# Designing a minibinder for a DUF4842 protein

The target is a DUF4842 domain-containing protein from Bacteroidales.

Target sequence: MYRSILAVACAVLAVSCVKNPGSETPGPGTDTPDVSHFQTAEQYAVPTKAGQITTVKMNGVTLAEASSPMKIWIPRYARTKAAAAPEVIYTPADEYPNGFAGNKAQLFQVVCFEDSRSGDYDYNDLVIHVKYQWNGTRFGFGVHPIALGSTKEVRLGAVVYKGSTRIFKGLLAPGNADARTQYFQSQAGFINTGTDRQINQRIDGRVTGWNQYLGSTCRCWDLSKIADDGAVRVEWYIQVDGDVELYALSTAYLNQSFDKQGRPYGLVITQTGSSYTEDGKGVVGLDWFNYPCENTPISEVYPELWNWLTGSASYDFSEIYDRDAVPANAFPAADLGLFRTKSDVNVTDGKYLQN

Starting binder sequence: MTKKELEKFVKDMLKYQEGALEMVEEESELLKDKLKELKEDPKKIDANSLGDVQSMIFFISHMVHQMDLQAKNLIKTVKEN

In silico complex, binder last:
Amino acid sequence: MYRSILAVACAVLAVSCVKNPGSETPGPGTDTPDVSHFQTAEQYAVPTKAGQITTVKMNGVTLAEASSPMKIWIPRYARTKAAAAPEVIYTPADEYPNGFAGNKAQLFQVVCFEDSRSGDYDYNDLVIHVKYQWNGTRFGFGVHPIALGSTKEVRLGAVVYKGSTRIFKGLLAPGNADARTQYFQSQAGFINTGTDRQINQRIDGRVTGWNQYLGSTCRCWDLSKIADDGAVRVEWYIQVDGDVELYALSTAYLNQSFDKQGRPYGLVITQTGSSYTEDGKGVVGLDWFNYPCENTPISEVYPELWNWLTGSASYDFSEIYDRDAVPANAFPAADLGLFRTKSDVNVTDGKYLQN
Amino acid sequence: MTKKELEKFVKDMLKYQEGALEMVEEESELLKDKLKELKEDPKKIDANSLGDVQSMIFFISHMVHQMDLQAKNLIKTVKEN
């Protein structure tokens, strides 16, 4: 049974939308883009064996633990030299440390938006870090917006699917607050997009001068009554100036996912195994995508990433996560510790409150 | 910050607080219904159903924490302007 978070007046059978799919059509003479060219994640069926707990890892990060079948999303490894195939480990259930509490999975993404009016396609008008968690019967995410390269009112929204079943569509901020208000303490100007920062040469690649962010969003849904057995996914969007909705790679909202030249309004970069450890503690953080600085097209900062996103060539992801060699026209993405884990998947440990 | 910008900021923050409270109220009703279900049928109590209760409590706690952070930011901004 579907429920809207919006007021009772918005609790009709259909999700209330600002704009219908297909209200904006690509212009004459342009091909409709193939969303699959920009996918950085792929569906994965976690293998299981009777009496065993399956652990799925990629590059030291645990993506799932399961005792029964489940479908998840993982980083697309077939298109990158930097990502190894998933490692699958089986542990007898009666030997599992502290007993097995149930299926769980996690995934990490960076979503980078254009607000369609800059024309530069630097993809920093809104940048968000996302951790997804699933424990077999509930799905949730935590979102930490980290950059705002826009003076417009940008509002973050999500469409949540279980397989083909839509279970949510809407703006995420209470009172439909814009991102500046909700996430950035109403700080004026462009936030974390400037080219004038300095880069410290430290092991973690962090730079001085990052703005502290207290705002975050978490959301959670009960999946137990959803018959669809497909993987859960989120399609992110932004609402600009209370009017236009622009989607990151949506098939249902295809005409609002690409401009007239076939460029996406949003990019989704799925973590492909950049992680780091600290003093034998296992994975303590992630290397995040170093998104382009203001007024610098992504195709100029990362021409080979752009070729990979628009073509089929393999790509070495090390350049976009390298904390020690951030390009002058890219902004280093700090790991603020909001999504850190001890190599274990945990939906319920309250990490979203530890800003 | 100009007087006009401050007035808009205050108005937006109060609207935020009202929206956040509505979200807490809705989740509290879901939690109440879940607690009633488990009390009426204790055989449904297990790690999954208690995990659902914990998740609802977590959401409420998160929203109240965000409300507190934004209230502190509002107070600080008003004091500084």
């Amino acid at each position: 049974m579907y429920r809207s978070i919006l007021a009772v007046a918005c609790a009709v059978l259909a999700v209330s939308c600002v704009k219908n799919p297909g209200s904006e059509t690509p212009g004459p003479g342009t091909d409709t883009p193939d969303v699959s060219h920009f996918q950085t994640a792929e569906q994965y069926a976690v293998p299981t064996k009777a009496g065993q707990i399956t652990t799925v890892k990629m590059n030291g990060v645990t993506l799932a633990e399961a005792s029964s079948p489940m479908k998840i999303w993982i980083p697309r490894y077939a298109r990158t030299k930097a990502a190894a195939a998933p490692e699958v480990i089986y542990t007898p259930a009666d030997e599992y440390p502290n007993g097995f509490a149930g299926n769980k999975a996690q995934l990490f993404q960076v979503v980078c938006f254009e607000d369609s009016r800059s024309g530069d396609y630097d993809y920093n008008d809104l940048v968000i870090h996302v951790k997804y968690q699933w424990n077999g019967t509930r799905f949730g995410f935590g979102v930490h917006p980290i950059a705002l390269g826009s003076t417009k009112e940008v509002r973050l929204g999500a469409v949540v699917y279980k397989g083909s079943t839509r279970i949510f569509k809407g703006l995420l901020a209470p009172g439909n607050a814009d991102a500046r208000t909700q996430y950035f303490q109403s700080q004026a100007g462009f936030i974390n997009t400037g080219t004038d920062r300095q880069i410290n040469q430290r092991i973690d690649g962090r730079v001085t001068g990052w703005n502290q962010y207290l705002g975050s969003t978490c959301r959670c849904w009960d999946l137990s009554k959803i018959a669809d057995d497909g993987a859960v996914r989120v399609e992110w969007y932004i609402q600009v100036d209370g009017d236009v909705e622009l989607y990151a790679l949506s098939t249902a909202y295809l005409n609002q996912s690409f401009d007239k030249q076939g460029r996406p309004y949003g990019l989704v970069i799925t973590q492909t195994g950049s992680s780091y450890t600290e003093d034998g503690k296992g994975v303590v953080g992630l290397d995040w995508f170093n998104y382009p600085c203001e007024n610098t097209p992504i195709s100029e900062v990362y021409p080979e990433l752009w070729n990979w996103l628009t073509g089929s060539a393999s790509y070495d992801f090390s350049e976009i996560y390298d904390r020690d060699a951030v390009p002058a026209n890219a902004f280093p993405a700090a790991d603020l510790g909001l999504f850190r884990t001890k190599s274990d998947v945990n939906v319920t440990d309250g990490k979203y409150l530890q800003n | 910050m100009t007087k006009k910008e401050l007035e808009k900021f205050v108005k937006d923050m109060l609207k935020y607080q009202e929206g956040a409270l509505e979200m807490v109220e809705e989740e509290s009703e879901l939690l109440k219904d879940k607690l009633k279900e488990l009390k009426e049928d204790p055989k449904k109590i297990d790690a999954n159903s208690l995990g659902d209760v914990q998740s609802m409590i977590f959401f409420i706690s998160h929203m109240v924490h965000q409300m507190d952070l934004q209230a502190k930011n509002l107070i600080k901004t008003v004091k500084e302007n």

All structures and binding outcomes described here are computed predictions, not measurements.

## The binder's second helix

Q: What comes of changing leucine 69 to isoleucine in the binder's second helix?

A: The replacement is predicted to be neutral. Leu69 has no steady target contact, while Ile69 rests against the target's Gln185. Elsewhere, binder His62 loses touch with target Leu353, which may offset that gain. The starting design remains the incumbent, the best so far and the basis for the next design.

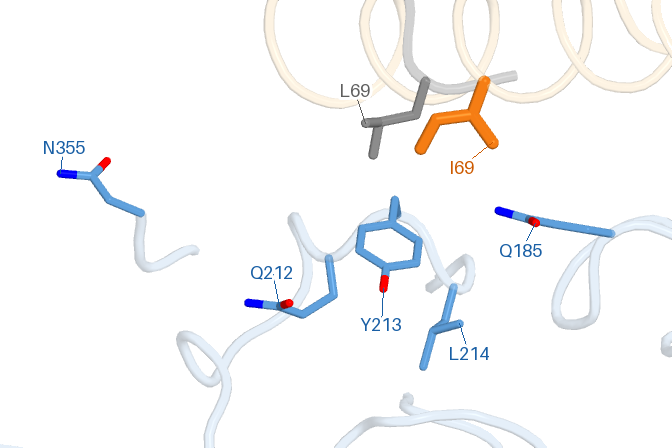
Leucine 69 to isoleucine, with the old side chain gray, the new one orange, and target residues, including Gln185 and Tyr213, blue. In every panel, a dashed line is a polar contact in that particular model; the text follows the consensus of the predictions, so the two can differ.

Q: How does glutamine 70 to arginine, one position along, fare?

A: It is predicted to diminish binding. Gln70 hydrogen-bonds to the backbone of target Gln182, whereas the arginine design cannot be placed reliably. A longer, charged side chain may be unable to reproduce that bond. Gln70 stays.

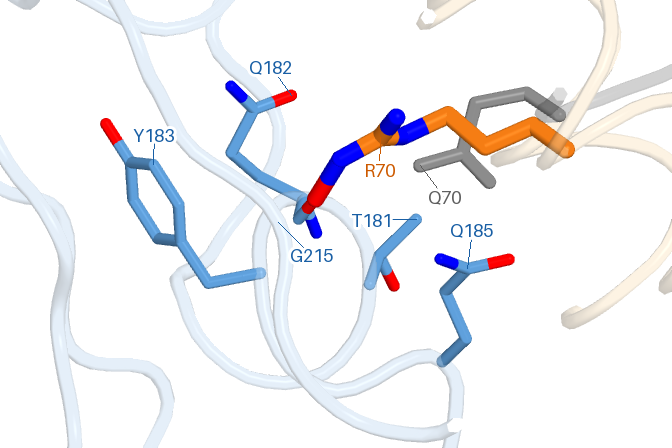
Glutamine 70 to arginine, beside target Thr181, Gln182 and Gln185.

Q: What about histidine 62 to threonine, earlier in the same helix?

A: This design is predicted to bind more weakly and is set aside. His62 lies against target Ser216, Cys218 and Leu353. With threonine the binder's position is uncertain, perhaps because the short side chain cannot cover the surface that the ring does.

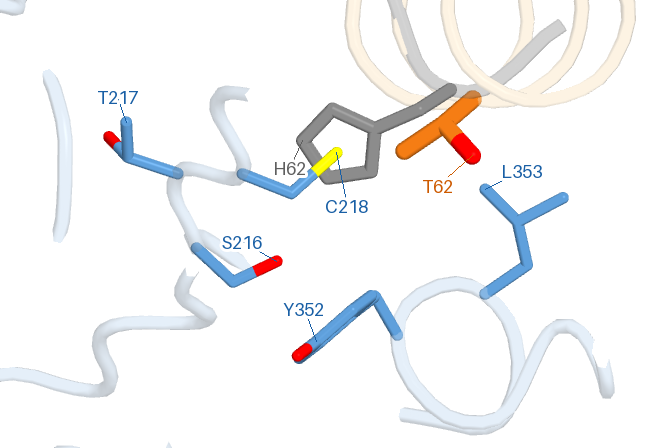
Histidine 62 to threonine, overlaid on the earlier pose near target Ser216, Cys218 and Leu353.

Q: What if glutamine 66 to arginine comes with two first-helix replacements, aspartate 12 to threonine and glutamate 26 to glutamine?

A: The combination is predicted to be severely damaging. In the incumbent, Gln66 hydrogen-bonds to the backbone of target Ser216, Asp12 only grazes target Thr181, and Glu26 has no steady partner. The new design yields no trustworthy complex. Losing the Gln66 bond is a plausible cause, but the replacements cannot be judged separately. None is kept.

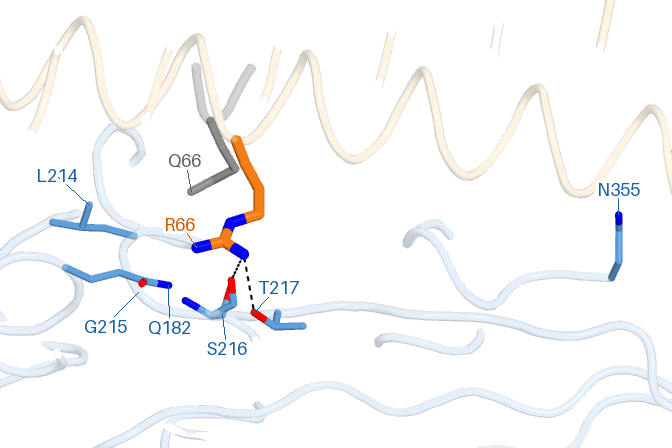
Glutamine 66 to arginine, near target Gly215, Ser216 and Thr217.

## Around the target's Pro174 loop

Q: What follows from glycine 19 to tyrosine in the binder's first helix?

A: Binding is predicted to diminish sharply, so the incumbent stands. Gly19 just brushes target Pro174 and Gly175, and the tyrosine design has no dependable pose. Having no side chain, glycine probably lets the helix approach this loop more closely than an aromatic ring would allow.

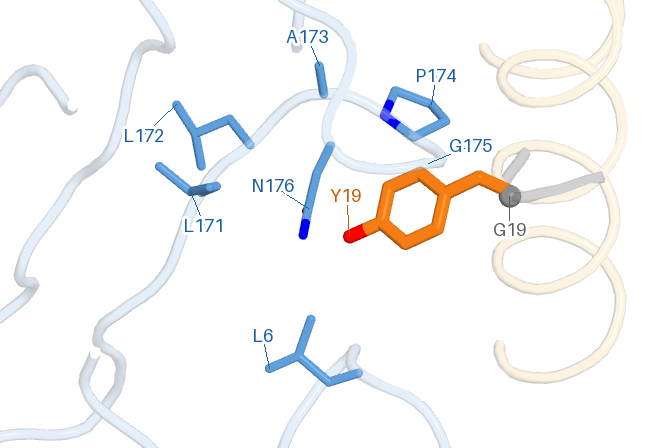
Glycine 19 to tyrosine, overlaid on the earlier pose beside target Ala173, Pro174 and Gly175.

Q: How do glycine 19 to isoleucine and methionine 23 to aspartate fare alongside aspartate 52 to tyrosine in the second helix?

A: Together they are predicted to be highly deleterious, and all are dropped. In the incumbent, Gly19 skims the target loop, Met23 leans on its Pro174, and Asp52 meets target Arg138. The new contacts cannot be modelled with confidence. Crowding at position 19, a charge against proline's nonpolar ring, or the loss of an acid beside arginine could each contribute.

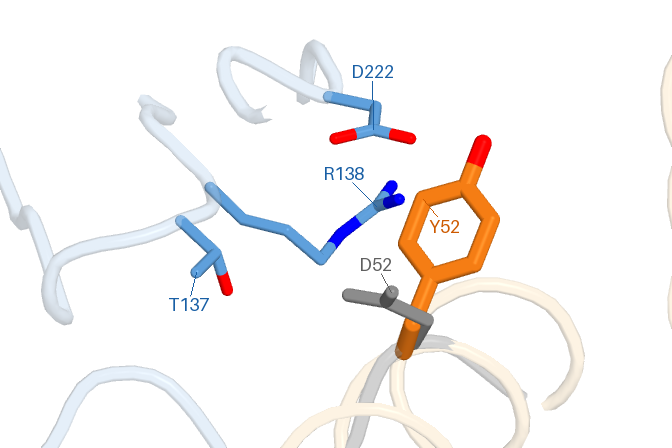
Aspartate 52 to tyrosine, overlaid on the earlier pose near target Thr137, Arg138 and Asp222.

Q: What does methionine 23 to tryptophan do on its own?

A: It is predicted to boost binding greatly. Where Met23 meets only target Pro174, Trp23 also reaches Leu172 and Arg219. Its broad indole ring seems well suited to bridging the loop and the neighboring strand.

The binder shifts as well. Its Tyr16, Phe59 and Gln66 gain packing against target Ala177, Arg219 and Ser216, respectively, while its Ala20 eases off Pro174. This design becomes the incumbent.

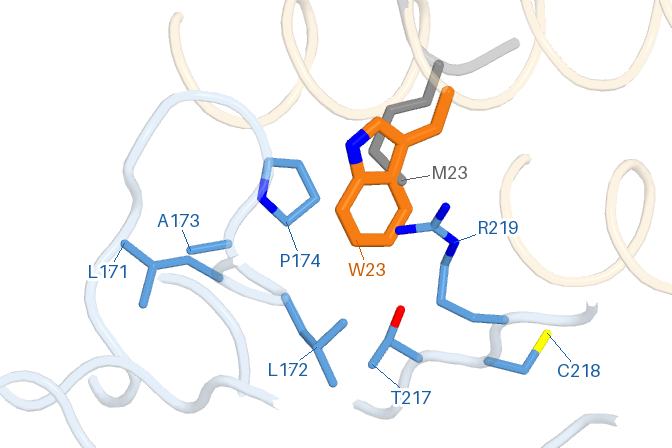
Methionine 23 to tryptophan, among target Leu172, Pro174 and Arg219.

Q: And tyrosine 16 to methionine, two turns back along the first helix?

A: Methionine is predicted to be tolerated, without an advantage. Tyr16 touches target Pro174, Ala177 and Gln182. In a shifted pose, Met16 trades Pro174 for Thr181, and binder Gln66 loses its packing on target Ser216. Either sizable, largely nonpolar side chain appears able to cover this patch. The incumbent keeps Tyr16.

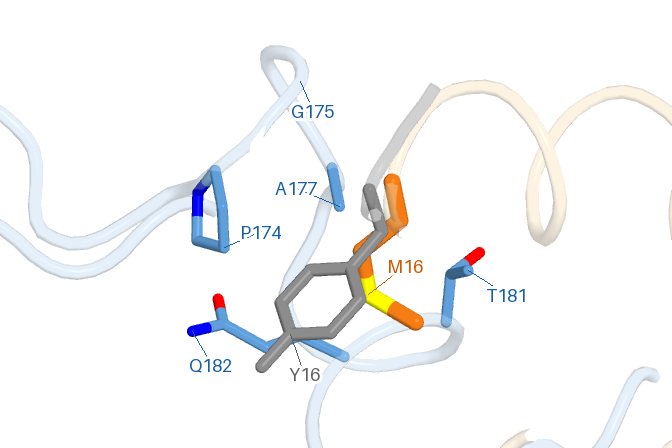
Tyrosine 16 to methionine, with target Pro174, Ala177, Thr181 and Gln182.

Q: What is the effect of glycine 19 to asparagine?

A: The design is predicted to bind far more weakly, and Gly19 stays. Asn19 presses against target Pro174 and Gly175, which glycine hardly reaches, while binder Leu69 loses a contact with target Tyr213. As with the other residues tried here, the side chain may wedge the helix away, so added contact need not mean a better fit.

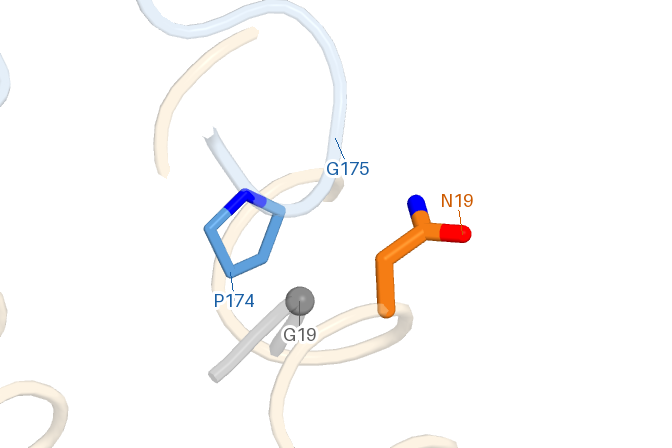
Glycine 19 to asparagine, next to target Pro174 and Gly175.

Q: How does the binder respond to lysine 15 to tyrosine in its first helix?

A: The replacement is predicted to be harmless but brings no gain, and the incumbent is unchanged. Both side chains merely graze target Gly175, so the ring apparently finds little to settle on.

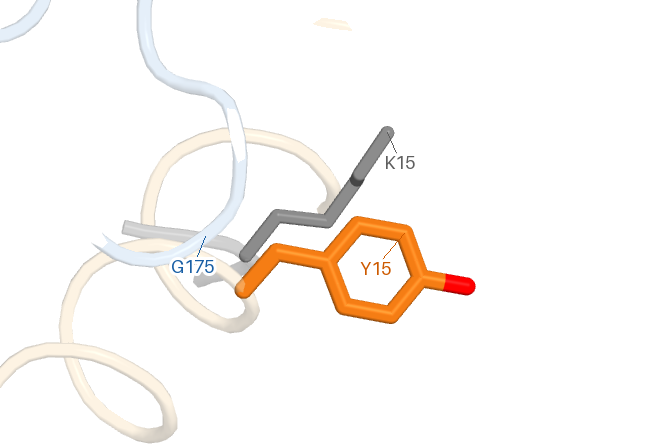
Lysine 15 to tyrosine, beside target Gly175.

## Along both binder helices

Q: What comes of glutamate 18 to lysine, a charge reversal in the first helix?

A: It is predicted to be beneficial, and Lys18 joins the incumbent. Neither residue makes steady contact with the target, so the contacts do not explain the result.

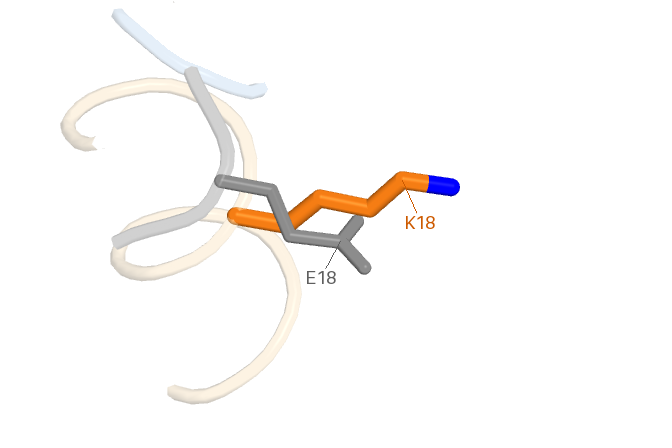
Glutamate 18 to lysine, with no target residue close enough to draw.

Q: What if lysine 15 to arginine is combined with glycine 51 to aspartate and phenylalanine 59 to leucine, the latter two in the second helix?

A: This design is predicted to bind more tightly and becomes the incumbent. Arg15 lies against target Gly175 and hydrogen-bonds to its backbone, where lysine made only glancing contact. Asp51 hydrogen-bonds to target Asn135, whereas glycine had no steady partner. Leu59 keeps phenylalanine's contacts with target Cys218 and Arg219 and adds Cys220, and binder Trp23 now reaches target Thr217. The new polar bonds or a closer fit along the strand may be responsible, but no single replacement can take the credit.

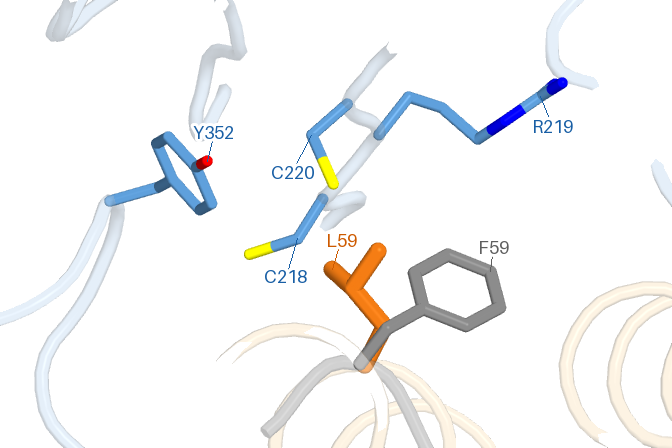
Phenylalanine 59 to leucine, with target Cys218, Arg219, Cys220 and Tyr352.

Q: How does phenylalanine 9 to glutamine, early in the first helix, fare?

A: The effect is predicted to be neutral, so Phe9 stays. Both residues rest on target Ser186, suggesting that this contact needs no aromatic ring. Binder Phe58 also picks up target Leu353, without evident benefit.

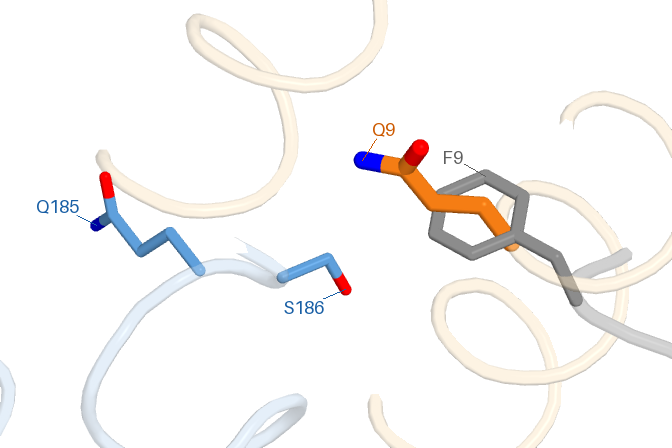
Phenylalanine 9 to glutamine, near target Gln185 and Ser186.

Q: What about phenylalanine 9 to leucine, together with serine 61 to proline and histidine 62 to isoleucine in the second helix?

A: The set is predicted to be very harmful and is discarded. Leu9 loses the contact with target Ser186, and position 61 has no steady target contact either way. Ile62 touches target Leu353 but gives up histidine's hydrogen bond to Ser216 and its packing against Ser216 and Cys218. The pose moves, parting binder Phe58 from target Cys218 and binder Leu59 from target Cys220. Proline, which lacks a backbone amide hydrogen, may also distort the helix, though the causes cannot be separated.

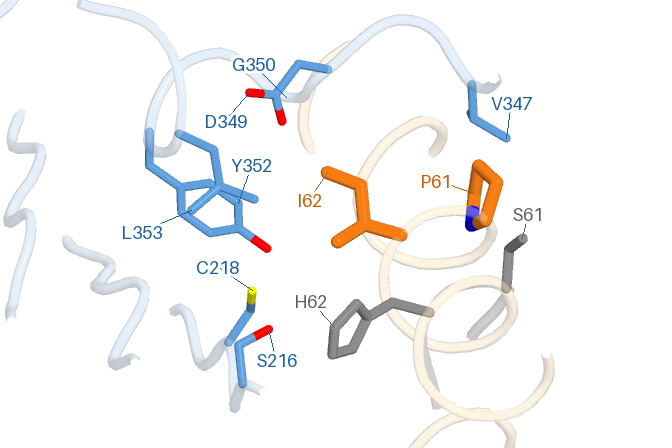
Histidine 62 to isoleucine and serine 61 to proline, near target Ser216, Cys218 and Leu353.

Q: What does alanine 20 to glutamate do in the first helix?

A: It is predicted to be tolerated, leaving the incumbent in place. Glu20 settles against target Pro174, which alanine only brushes. Meanwhile binder Asp51 loses its bond to target Asn135 and binder Phe58 leaves target Cys218, so gain and losses may cancel.

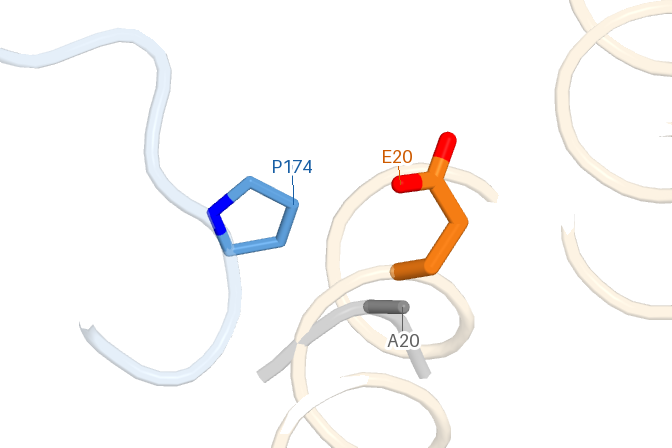
Alanine 20 to glutamate, beside target Pro174.

## The whole interface

The best design carries lysine 15 to arginine, glutamate 18 to lysine, methionine 23 to tryptophan, glycine 51 to aspartate and phenylalanine 59 to leucine. Its interface is modelled with confidence, and it is predicted to bind far more tightly than the starting design.

Final binder sequence: MTKKELEKFVKDMLRYQKGALEWVEEESELLKDKLKELKEDPKKIDANSLDDVQSMIFLISHMVHQMDLQAKNLIKTVKEN

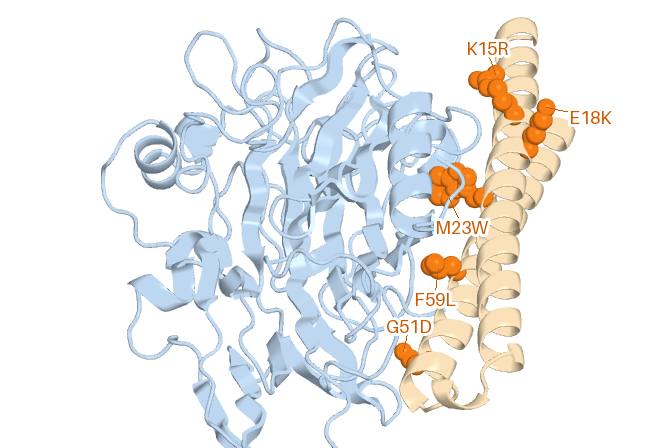
The final complex, with the target pale blue, the binder pale orange, and side chains that differ from the start as orange spheres.

On the binder's first helix, the predictions favor a broad aromatic residue at position 23, spanning target Leu172, Pro174, Thr217 and Arg219. They also favor glycine at 19, close to the target loop. Position 16 accepts tyrosine or methionine, and position 9 phenylalanine or glutamine. Lysine is preferred to glutamate at 18, for unclear reasons.

On the second helix, they favor polar side chains that form hydrogen bonds: His62 to target Ser216, Gln70 to the backbone of target Thr181 and Gln182, and, less certainly, Gln66 to the backbone of Ser216. Nonpolar Leu59 on the target's strand and the hydrogen-bonding Arg15 and Asp51 are supported only as a group.

The predictions argue against adding a side chain at 19, threonine at 62 and arginine at 70. Aspartate at 23, proline at 61 and arginine at 66 are also suspect, although each appears only alongside other replacements.